Student: The target is the ferrous iron transporter FeoA-like domain-containing protein from Pseudomonadota.

Target sequence: MGMTLEELARGQIARVIGFRSEDSGLEPKLREIGFAEDDEVEIVHFGPLMARPVCVRLNRTLIALRRNEAAAIEVSIG

Starting antibody Fv: VH: QVQLVQSGAEVKKPGASVKVSCKAFGYSFTLYYIHWVRQAPGQGLEWVGWILIFAGMTNYAQKFQGRVTMTRDTSISTAYMELSRLRSDDTAVYYCARSEFEYSYFDIWGQGTMVTVSS VL: DIQMTQSPSSVSASVGDRVTIACRASESISNYLNWYQQRPGKAPQLLIYAASNLASGVPSRFSGSGSGTDFTLTINSLQPEDFATYYCQQGYSEDFTFGGGTKLEIK

Here is the predicted structure of the unmutated complex.
């Protein structure tokens, strides 16, 4: 039971440890985007509100996720 | 100077599609949204949707879902809006406008593109 | 979808007058309310953001106030160049929406 990517502070670096979702389609979508266990992630920018996406660094690339998508990615700070 | 320059006026028949372009100048295009807002003659402003440039992520107003597609080509700093299955009530001026990732207001607008749909 | 109701739909006033335009949201939008000015035949321009902050280059005779559901735009000492239509816009929800507009006519 780790924290989620959505719960990171801006600039806080973490590693993906798994996925947490009641939506069976969400994990396959996130894996297709490129998320996998042991990937390095951080929130680079937050949108101004929960209704706006976040900018996530996945290893060396920037990805946009909606907040519910970021909340489905389990992470560990270390 | 920061500006958005849109493609020229279009005349279309019902059932056709239109693709409007919006070219950005004077800023780092990828860190912004481009919104599309339309205005029928004599009417108010109606938000169509946005594209988040760096990711290509889109969000469309429910009214346009299934008929609108927003894309971009970052190599030429250009966003596009394509509206399909046109009907006469799609006649409007279509504006592009930008907003920064962290804000919710449209600080720079294109000059507008008139799209006329008539039989 | 958050509905934005603007009133009045039009107003006629003289140079030097004070004009107040109202905008009401169907649910709370905190201070995520923006105002735009659209002169005839031109694109809209940002006037006020986050309810009360003047955009760059906007004269101080313009002011905005409100929070939650009720917002106002005030023009003190109306000038001839203020002939335009004014729109509010909420930036709170996933979808953006505009008010119906207020056309300001100078007598």
């Amino acid at each position: 039971m780790g924290m989620t990517l959505e719960e990171l502070a801006r600039g806080q670096i973490a590693r993906v440890i798994g996925f947490r979702s009641e939506d069976s389609g969400l994990e396959p979508k996130l894996r297709e985007i490129g998320f996998a266990e042991d990937d390095e992630v951080e929130i680079v920018h937050f949108g101004p509100l929960m209704a706006r996406p976040v900018c996530v660094r996945l290893n060396r690339t920037l990805i946009a996720l909606r907040r519910n998508e970021a909340a489905a990615i389990e992470v560990s700070i270390g | 100077q920061v500006q958005l320059v849109q493609s020229g006026a279009e005349v279309k028949k019902p059932g056709a599609s239109v693709k409007v372009s919006c070219k950005a100048f004077g800023y780092s295009f990828t860190l912004y949204y481009i919104h599309w807002v339309r205005q029928a003659p004599g009417q108010g402003l109606e938000w169509v949707g946005w594209i988040l440039i760096f990711a290509g992520m889109t969000n469309y107003a429910q009214k346009f879902q299934g008929r609108v597609t927003m894309t971009r080509d970052t190599s030429i700093s250009t966003a596009y809006m394509e509206l399909s299955r046109l009907r006469s009530d799609d006649t409007a001026v279509y504006y592009c406008a930008r907003s920064e990732f962290e804000y919710s207001y449209f600080d720079i607008w294109g000059q507008g593109t008139m799209v006329t749909v008539s039989s | 979808d958050i509905q934005m109701t603007q009133s009045p739909s039009s107003v006629s006033a003289s140079v030097g007058d004070r004009v107040t335009i109202a905008c009401r949201a169907s649910e709370s939008i905190s201070n995520y309310l923006n105002w735009y000015q659209q002169r005839p035949g031109k694109a809209p321009q940002l006037l006020i953001y986050a309810a009360s902050n003047l955009a760059s280059g906007v004269p101080s005779r313009f002011s905005g106030s409100g929070s939650g559901t009720d917002f106002t735009l005030t023009i003190n000492s109306l000038q001839p160049e203020d002939f335009a239509t004014y729109y509010c816009q909420q930036g709170y929800s996933e979808d953006f929406t505009f008010g119906g507009g207020t056309k300001l006519e100078i007598k």

Tutor: All structures and outcomes here come from computation, with nothing measured experimentally.

Student: Numbering sequentially along each chain, the first round is heavy-chain Y103→S in CDR-H3. The tyrosine only grazes target P48. What happens?

Tutor: The variant is predicted to bind better and becomes the best design so far. Serine also just grazes P48, so the contacts don't explain the gain. A small residue may let the loop settle more comfortably.

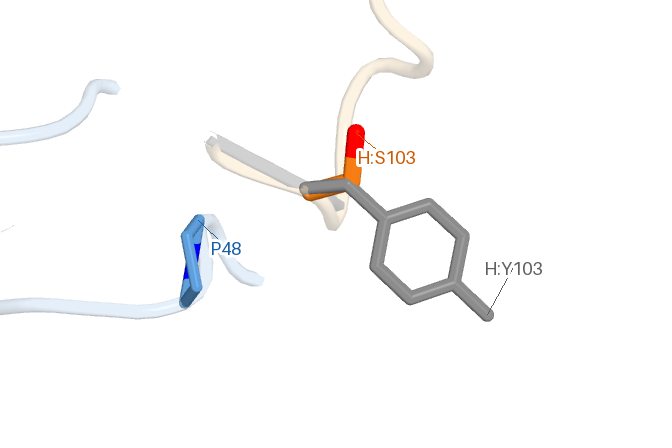
Heavy-chain Y103→S beside target P48, with the old side chain in gray, the new one in orange and the target in blue. Throughout, dashed lines are the polar contacts of just the one model drawn; a bond that most other predictions lack is treated as absent in the text.

Student: On that design, what about heavy-chain E102→W + S104→T? E102 forms a salt bridge with target R10 and a hydrogen bond with target H45, while S104 brushes target P48.

Tutor: The calculation favors the pair, and both are carried forward. W102 rests against H45 and T104 against P48. Light-chain E94 gains contact with target R52, though heavy-chain Y33 and W50 ease off target P53, and heavy-chain M57 off target R66. Added nonpolar contact may outweigh the lost salt bridge, but neither change can be credited alone.

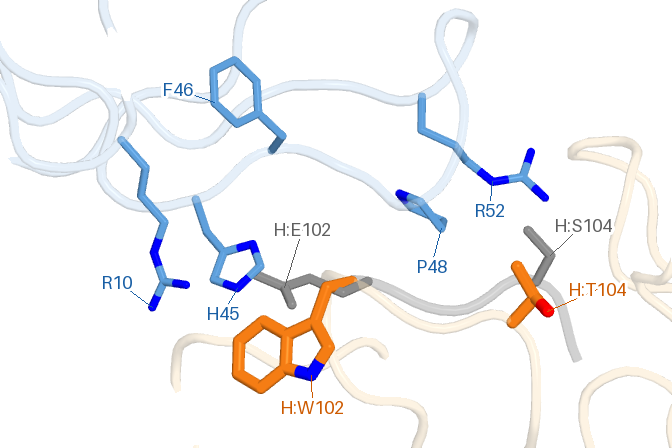
Heavy-chain E102→W + S104→T with target R10, H45, F46, P48 and R52.

Student: Heavy-chain F101, in the same loop, lies against target H45, F46, G47, P53, V54 and C55. How does F101→L fare?

Tutor: It is predicted to bind far worse, so F101 stays. Leucine keeps only H45. Light-chain Y32, G91 and S93 lose hydrogen bonds to the target, although heavy-chain Y33 picks up target R52 and P53. The broad ring probably spans a surface that leucine cannot cover.

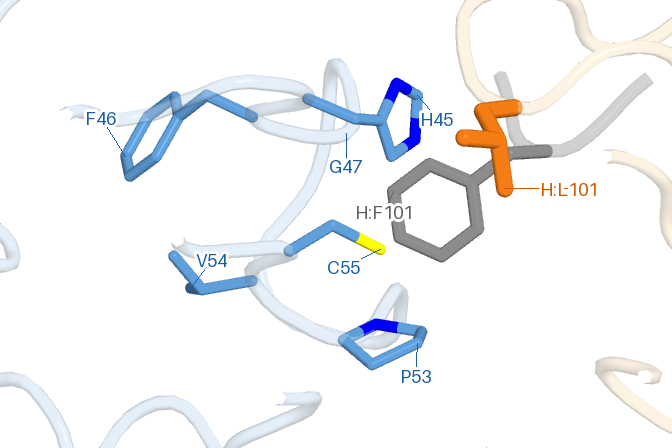
Heavy-chain F101→L with target H45, F46, G47, P53, V54 and C55.

Student: In CDR-H2, heavy-chain F54 sits on the target's strand residues C55, L62, I63 and A64. What does F54→I do?

Tutor: The calculation strongly disfavors it. Isoleucine reaches only L62, which suggests that being hydrophobic is not enough and that this patch suits a longer, flatter side chain.

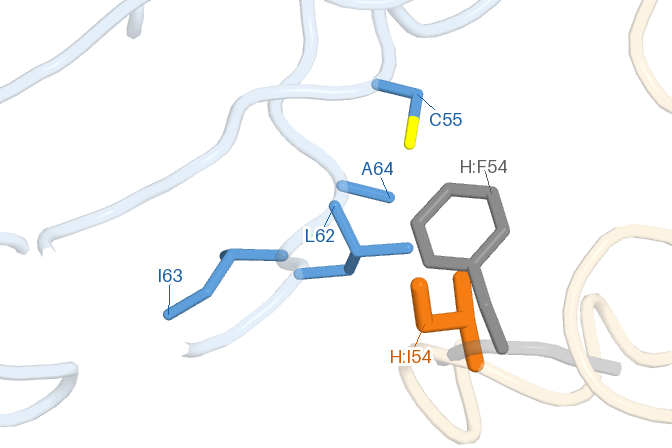
Heavy-chain F54→I with target C55, L62, I63 and A64.

Student: And heavy-chain T104→M, where threonine leans on target P48?

Tutor: Predicted binding is much worse than for the best design so far. Methionine touches both P48 and target R52, but light-chain Y32 loses its hydrogen bond to the P48 backbone, and light-chain E94 no longer lies against R52. The longer side chain may crowd its neighbors.

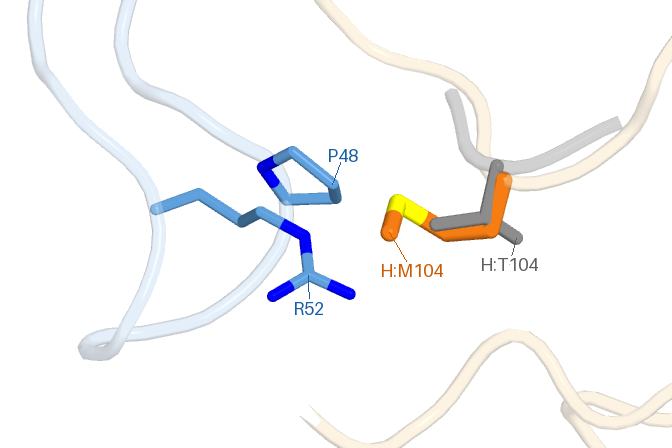
Heavy-chain T104→M near target P48 and R52.

Student: Heavy-chain S103 makes only glancing contact with target P48. How about S103→F?

Tutor: That is strongly disfavored by the calculation. The ring hardly engages P48 either. Heavy-chain W50 and M57 gain contacts, but heavy-chain F101 loses target F46 and light-chain E94 comes off target R52. Bulk here may shift how CDR-H3 sits.

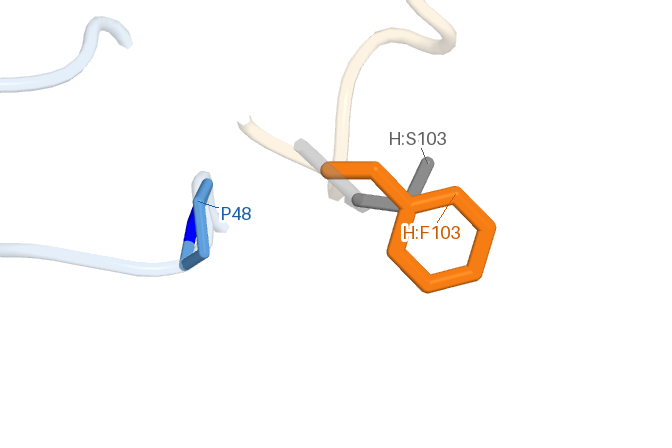
Heavy-chain S103→F beside target P48.

Student: The next round combines heavy-chain W102→L + light-chain E94→W. W102 rests on target H45, while E94, in CDR-L3, lies along target R52 and forms a salt bridge with target R66. What is the result?

Tutor: Together they are predicted to bind far worse, and neither is kept. The antibody cannot be placed reliably on the target, so I can't describe new contacts. Losing an aromatic contact, losing a charge pair, or both could be responsible.

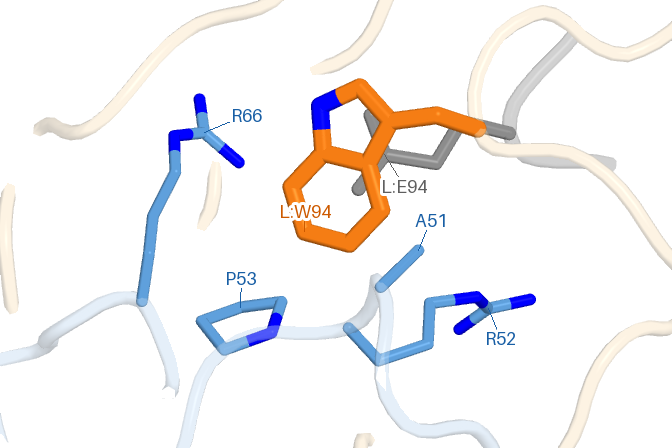
Light-chain E94→W with target A51, R52, P53 and R66.

Student: Heavy-chain Y33, in CDR-H1, now only skims target P53. What comes of Y33→S?

Tutor: The calculation disfavors it by a wide margin. Serine makes no consistent target contact, and light-chain E94 slips off target R52. Those small differences hardly explain the drop. Perhaps the tyrosine supports the neighboring loops.

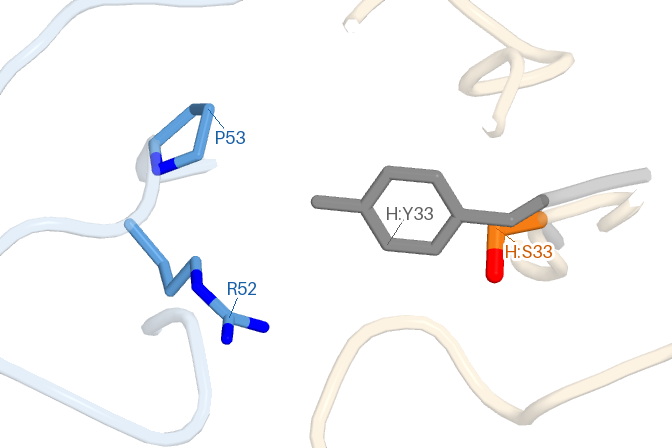
Heavy-chain Y33→S near target R52 and P53.

Student: Back at the ring that covers target C55, L62, I63 and A64, what about heavy-chain F54→Y?

Tutor: This variant is predicted to bind much worse. Tyrosine keeps those contacts and adds a hydrogen bond to the I63 backbone. However, light-chain G91 and S93 lose their backbone hydrogen bonds to target R52, while light-chain E94 trades its snug contact with R52 for a salt bridge. Accommodating the hydroxyl may displace the antibody enough to disturb the light chain.

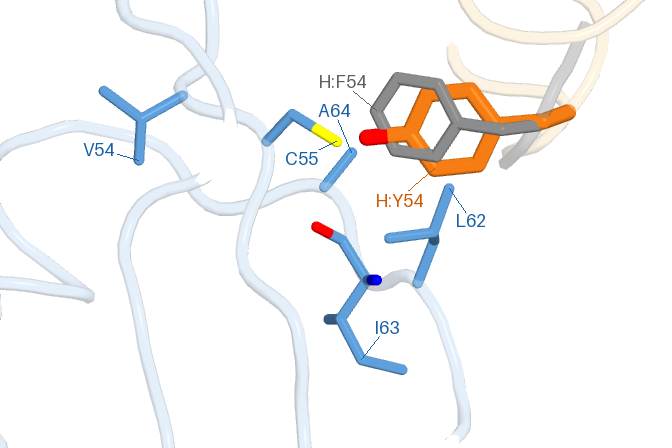
Heavy-chain F54→Y with target V54, C55, L62, I63 and A64.

Student: Heavy-chain S103→Y puts the starting residue back where serine brushes target P48. How does it do with W102 and T104 beside it?

Tutor: It is heavily disfavored by the calculation. Tyrosine still scarcely meets P48, and light-chain E94 stops resting on target R52. As with phenylalanine, the likely cost is indirect, from a large ring the loop accommodates poorly.

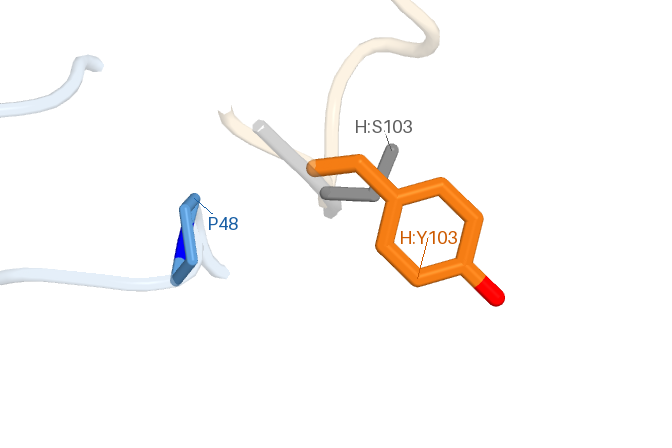
Heavy-chain S103→Y beside target P48.

Student: What about heavy-chain F54→L, again replacing the ring over target C55, L62, I63 and A64?

Tutor: Leucine is predicted to bind far worse, so F54 remains. Only the L62 contact survives. Light-chain G91 loses its hydrogen bond to target R52, and light-chain E94 leaves target R52 and R66 for A51. Both aliphatic replacements cover too little and tyrosine adds a hydroxyl, so the site seems to suit a plain phenyl ring.

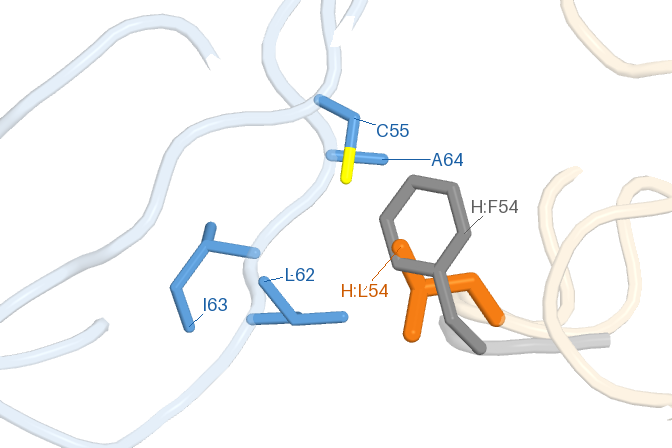
Heavy-chain F54→L with target C55, L62, I63 and A64.

Student: Light-chain E94 touches target R52 and pairs with target R66. What does E94→R do?

Tutor: The calculation disfavors it, and glutamate stays. The new arginine puts a positive charge near R66, probably replacing attraction with repulsion. Light-chain Y32 also loses its hydrogen bond to target P48, though heavy-chain M57 gains contact with R66.

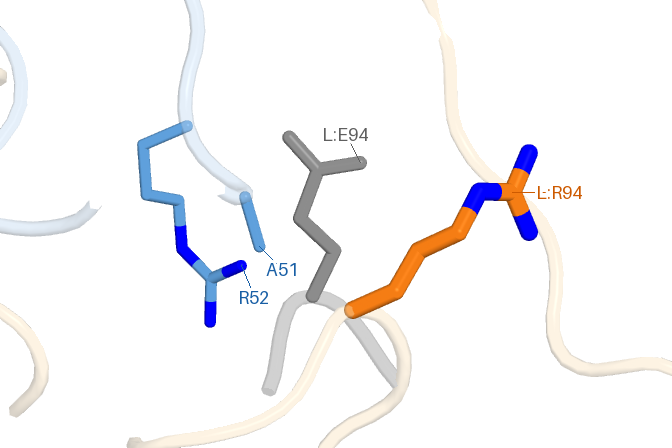
Light-chain E94→R near target A51 and R52, with the earlier binder superimposed on the new pose.

Student: Nearby in CDR-L3, light-chain F96 lies against target R52. How does F96→Y fare?

Tutor: It is predicted to bind better and joins the best design so far. Tyrosine keeps the ring against R52 and adds a hydrogen bond to it. The benefit plausibly comes from gaining a polar interaction while leaving the other contacts intact.

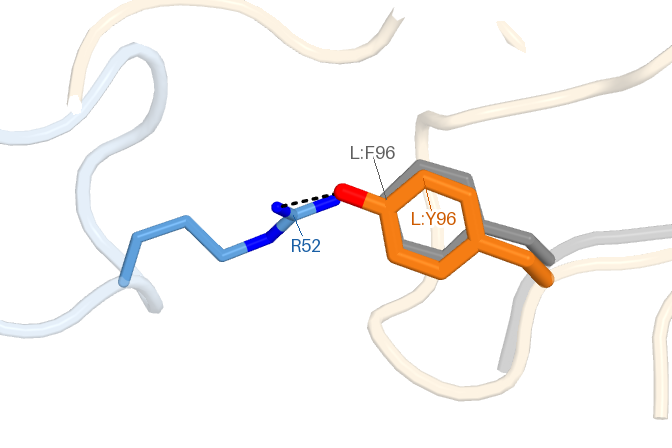
Light-chain F96→Y beside target R52.

Student: From there, take heavy-chain S103→Y + light-chain Y32→W. S103 grazes target P48, while Y32, in CDR-L1, hydrogen-bonds to the P48 backbone and touches target L49. What follows?

Tutor: The pair is strongly disfavored by the calculation. W32 contacts P48 and L49 without the hydrogen bond, and Y103 stays at the fringe of P48. Heavy-chain T104 loses P48, and light-chain Y92 and E94 lose interactions with target R52. Since S103→Y was costly by itself earlier, we can't tell what Y32→W would do alone.

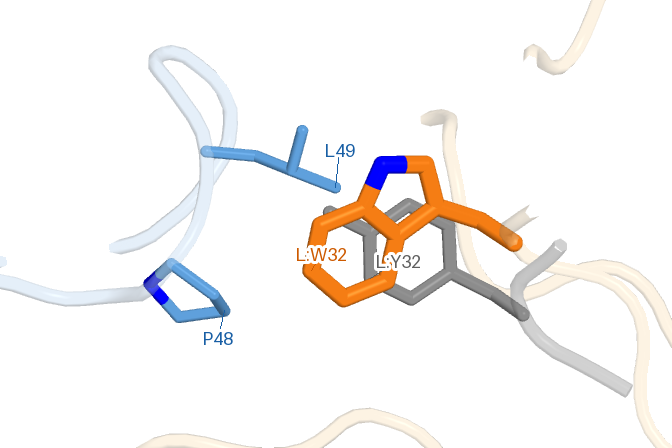
Light-chain Y32→W with target P48 and L49.

Student: Light-chain Y96 meets target R52 with both ring contact and a hydrogen bond. What about Y96→R?

Tutor: Predicted binding becomes far worse, so Y96 is retained. Both interactions disappear, and the new arginine sits close to R52, where the like charges probably repel.

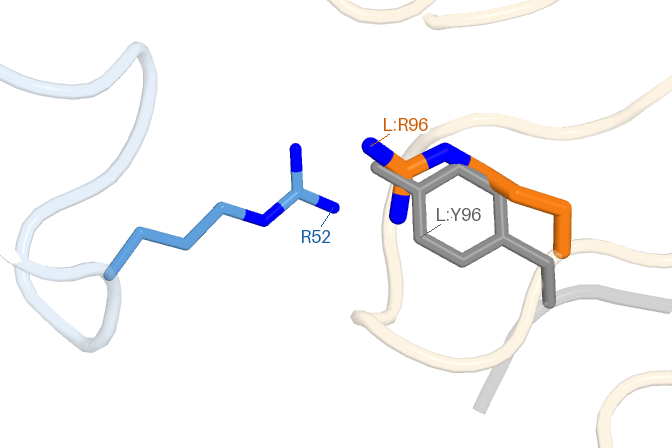
Light-chain Y96→R beside target R52.

Student: And heavy-chain T104→V, at the threonine resting against target P48?

Tutor: It is predicted to bind about equally well, and the best design so far keeps threonine. Valine rests on P48 too. The two have similar branched shapes, so compact size appears to matter more here than the hydroxyl.

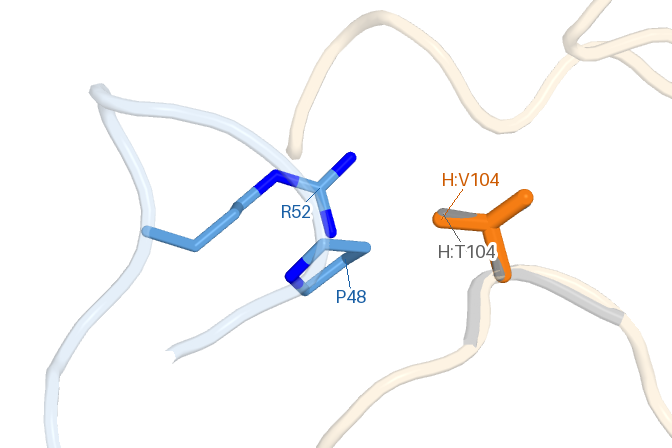
Heavy-chain T104→V near target P48 and R52.

Student: Light-chain G91, in CDR-L3, hydrogen-bonds to target R52 through its backbone. What happens with G91→W?

Tutor: The variant is predicted to bind worse and is set aside. Tryptophan preserves that bond and reaches target L49. But on the light chain, Y92 loses L49, Y32 loses its hydrogen bond to target P48, and the Y96 ring comes off R52. The added bulk seems to displace its neighbors.

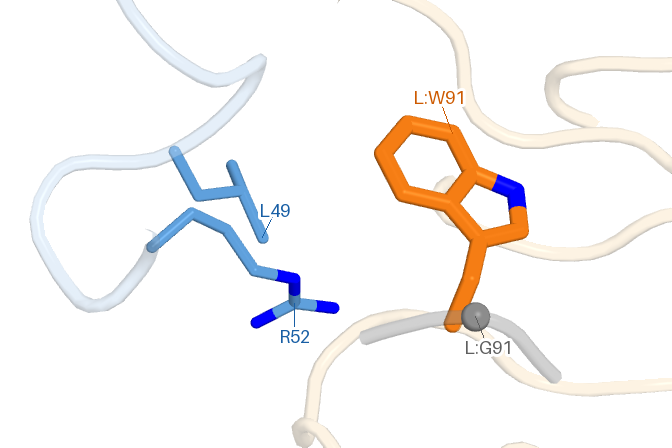
Light-chain G91→W with target L49 and R52.

Student: In CDR-H2, heavy-chain L52 touches target P53, and heavy-chain A55 just reaches target A64. How does L52→F + A55→I do?

Tutor: The calculation strongly disfavors the combination. No trustworthy arrangement of the complex emerges, so the new contacts are unknown. Enlarging both residues might crowd heavy-chain F54, but their effects can't be separated.

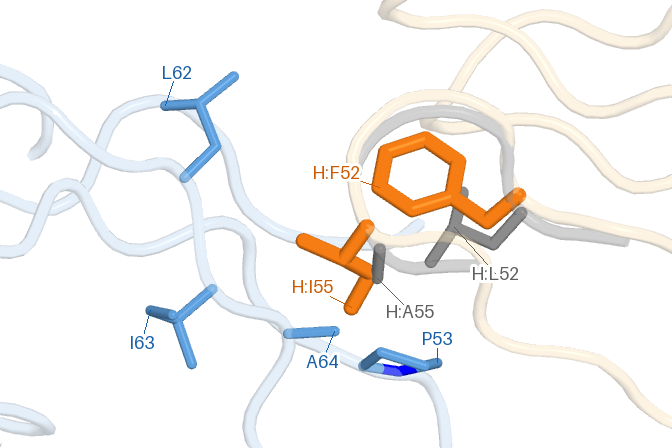
Heavy-chain L52→F + A55→I superimposed on the earlier design's pose, with target P53, L62, I63 and A64.

Student: Which design ranks highest overall?

Tutor: The one carrying heavy-chain E102→W + Y103→S + S104→T and light-chain F96→Y. It is predicted to bind far better than the start, and its interface is modelled with confidence.

Its sequence: VH: QVQLVQSGAEVKKPGASVKVSCKAFGYSFTLYYIHWVRQAPGQGLEWVGWILIFAGMTNYAQKFQGRVTMTRDTSISTAYMELSRLRSDDTAVYYCARSEFWSTYFDIWGQGTMVTVSS VL: DIQMTQSPSSVSASVGDRVTIACRASESISNYLNWYQQRPGKAPQLLIYAASNLASGVPSRFSGSGSGTDFTLTINSLQPEDFATYYCQQGYSEDYTFGGGTKLEIK

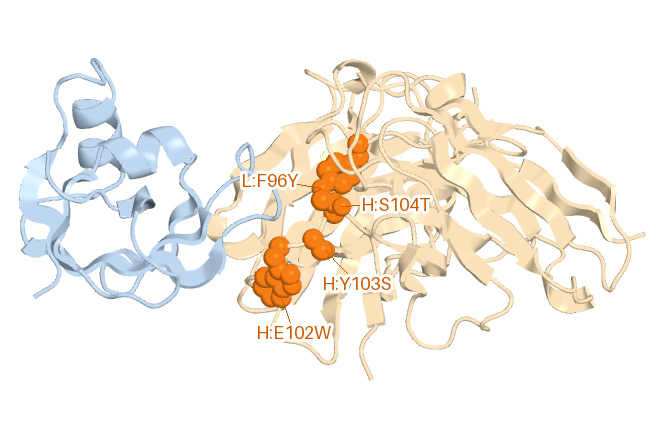
The whole final complex, with the target in pale blue, the binder in pale orange and the side chains that differ from the start as orange spheres.

Student: So what does this target want from a binder?

Tutor: The predictions favor phenylalanine at heavy-chain 101, across target H45 to G47 and P53 to C55, and at heavy-chain 54, over target C55 and L62 to A64. In CDR-H3 they also favor a small serine at 103 and a compact threonine or valine at 104, against target P48. Heavy-chain W102 on target H45 belongs to the top design, though its contribution is never isolated. Heavy-chain Y33 appears worth keeping despite its slight contact.

On the light chain, they favor surrounding target R52 with backbone hydrogen bonds from G91, Y92 and S93 and with the ring and hydroxyl of Y96. Light-chain E94 supplies a negative charge for target R66, and light-chain Y32 meets target P48 and L49.

They argue against leucine at heavy-chain 101, an aliphatic residue or tyrosine at heavy-chain 54, and positive charge at light-chain 94 or 96. They also disfavor bulk at heavy-chain 103 and 104 or light-chain 91, where a larger side chain tends to cost its neighbors their contacts.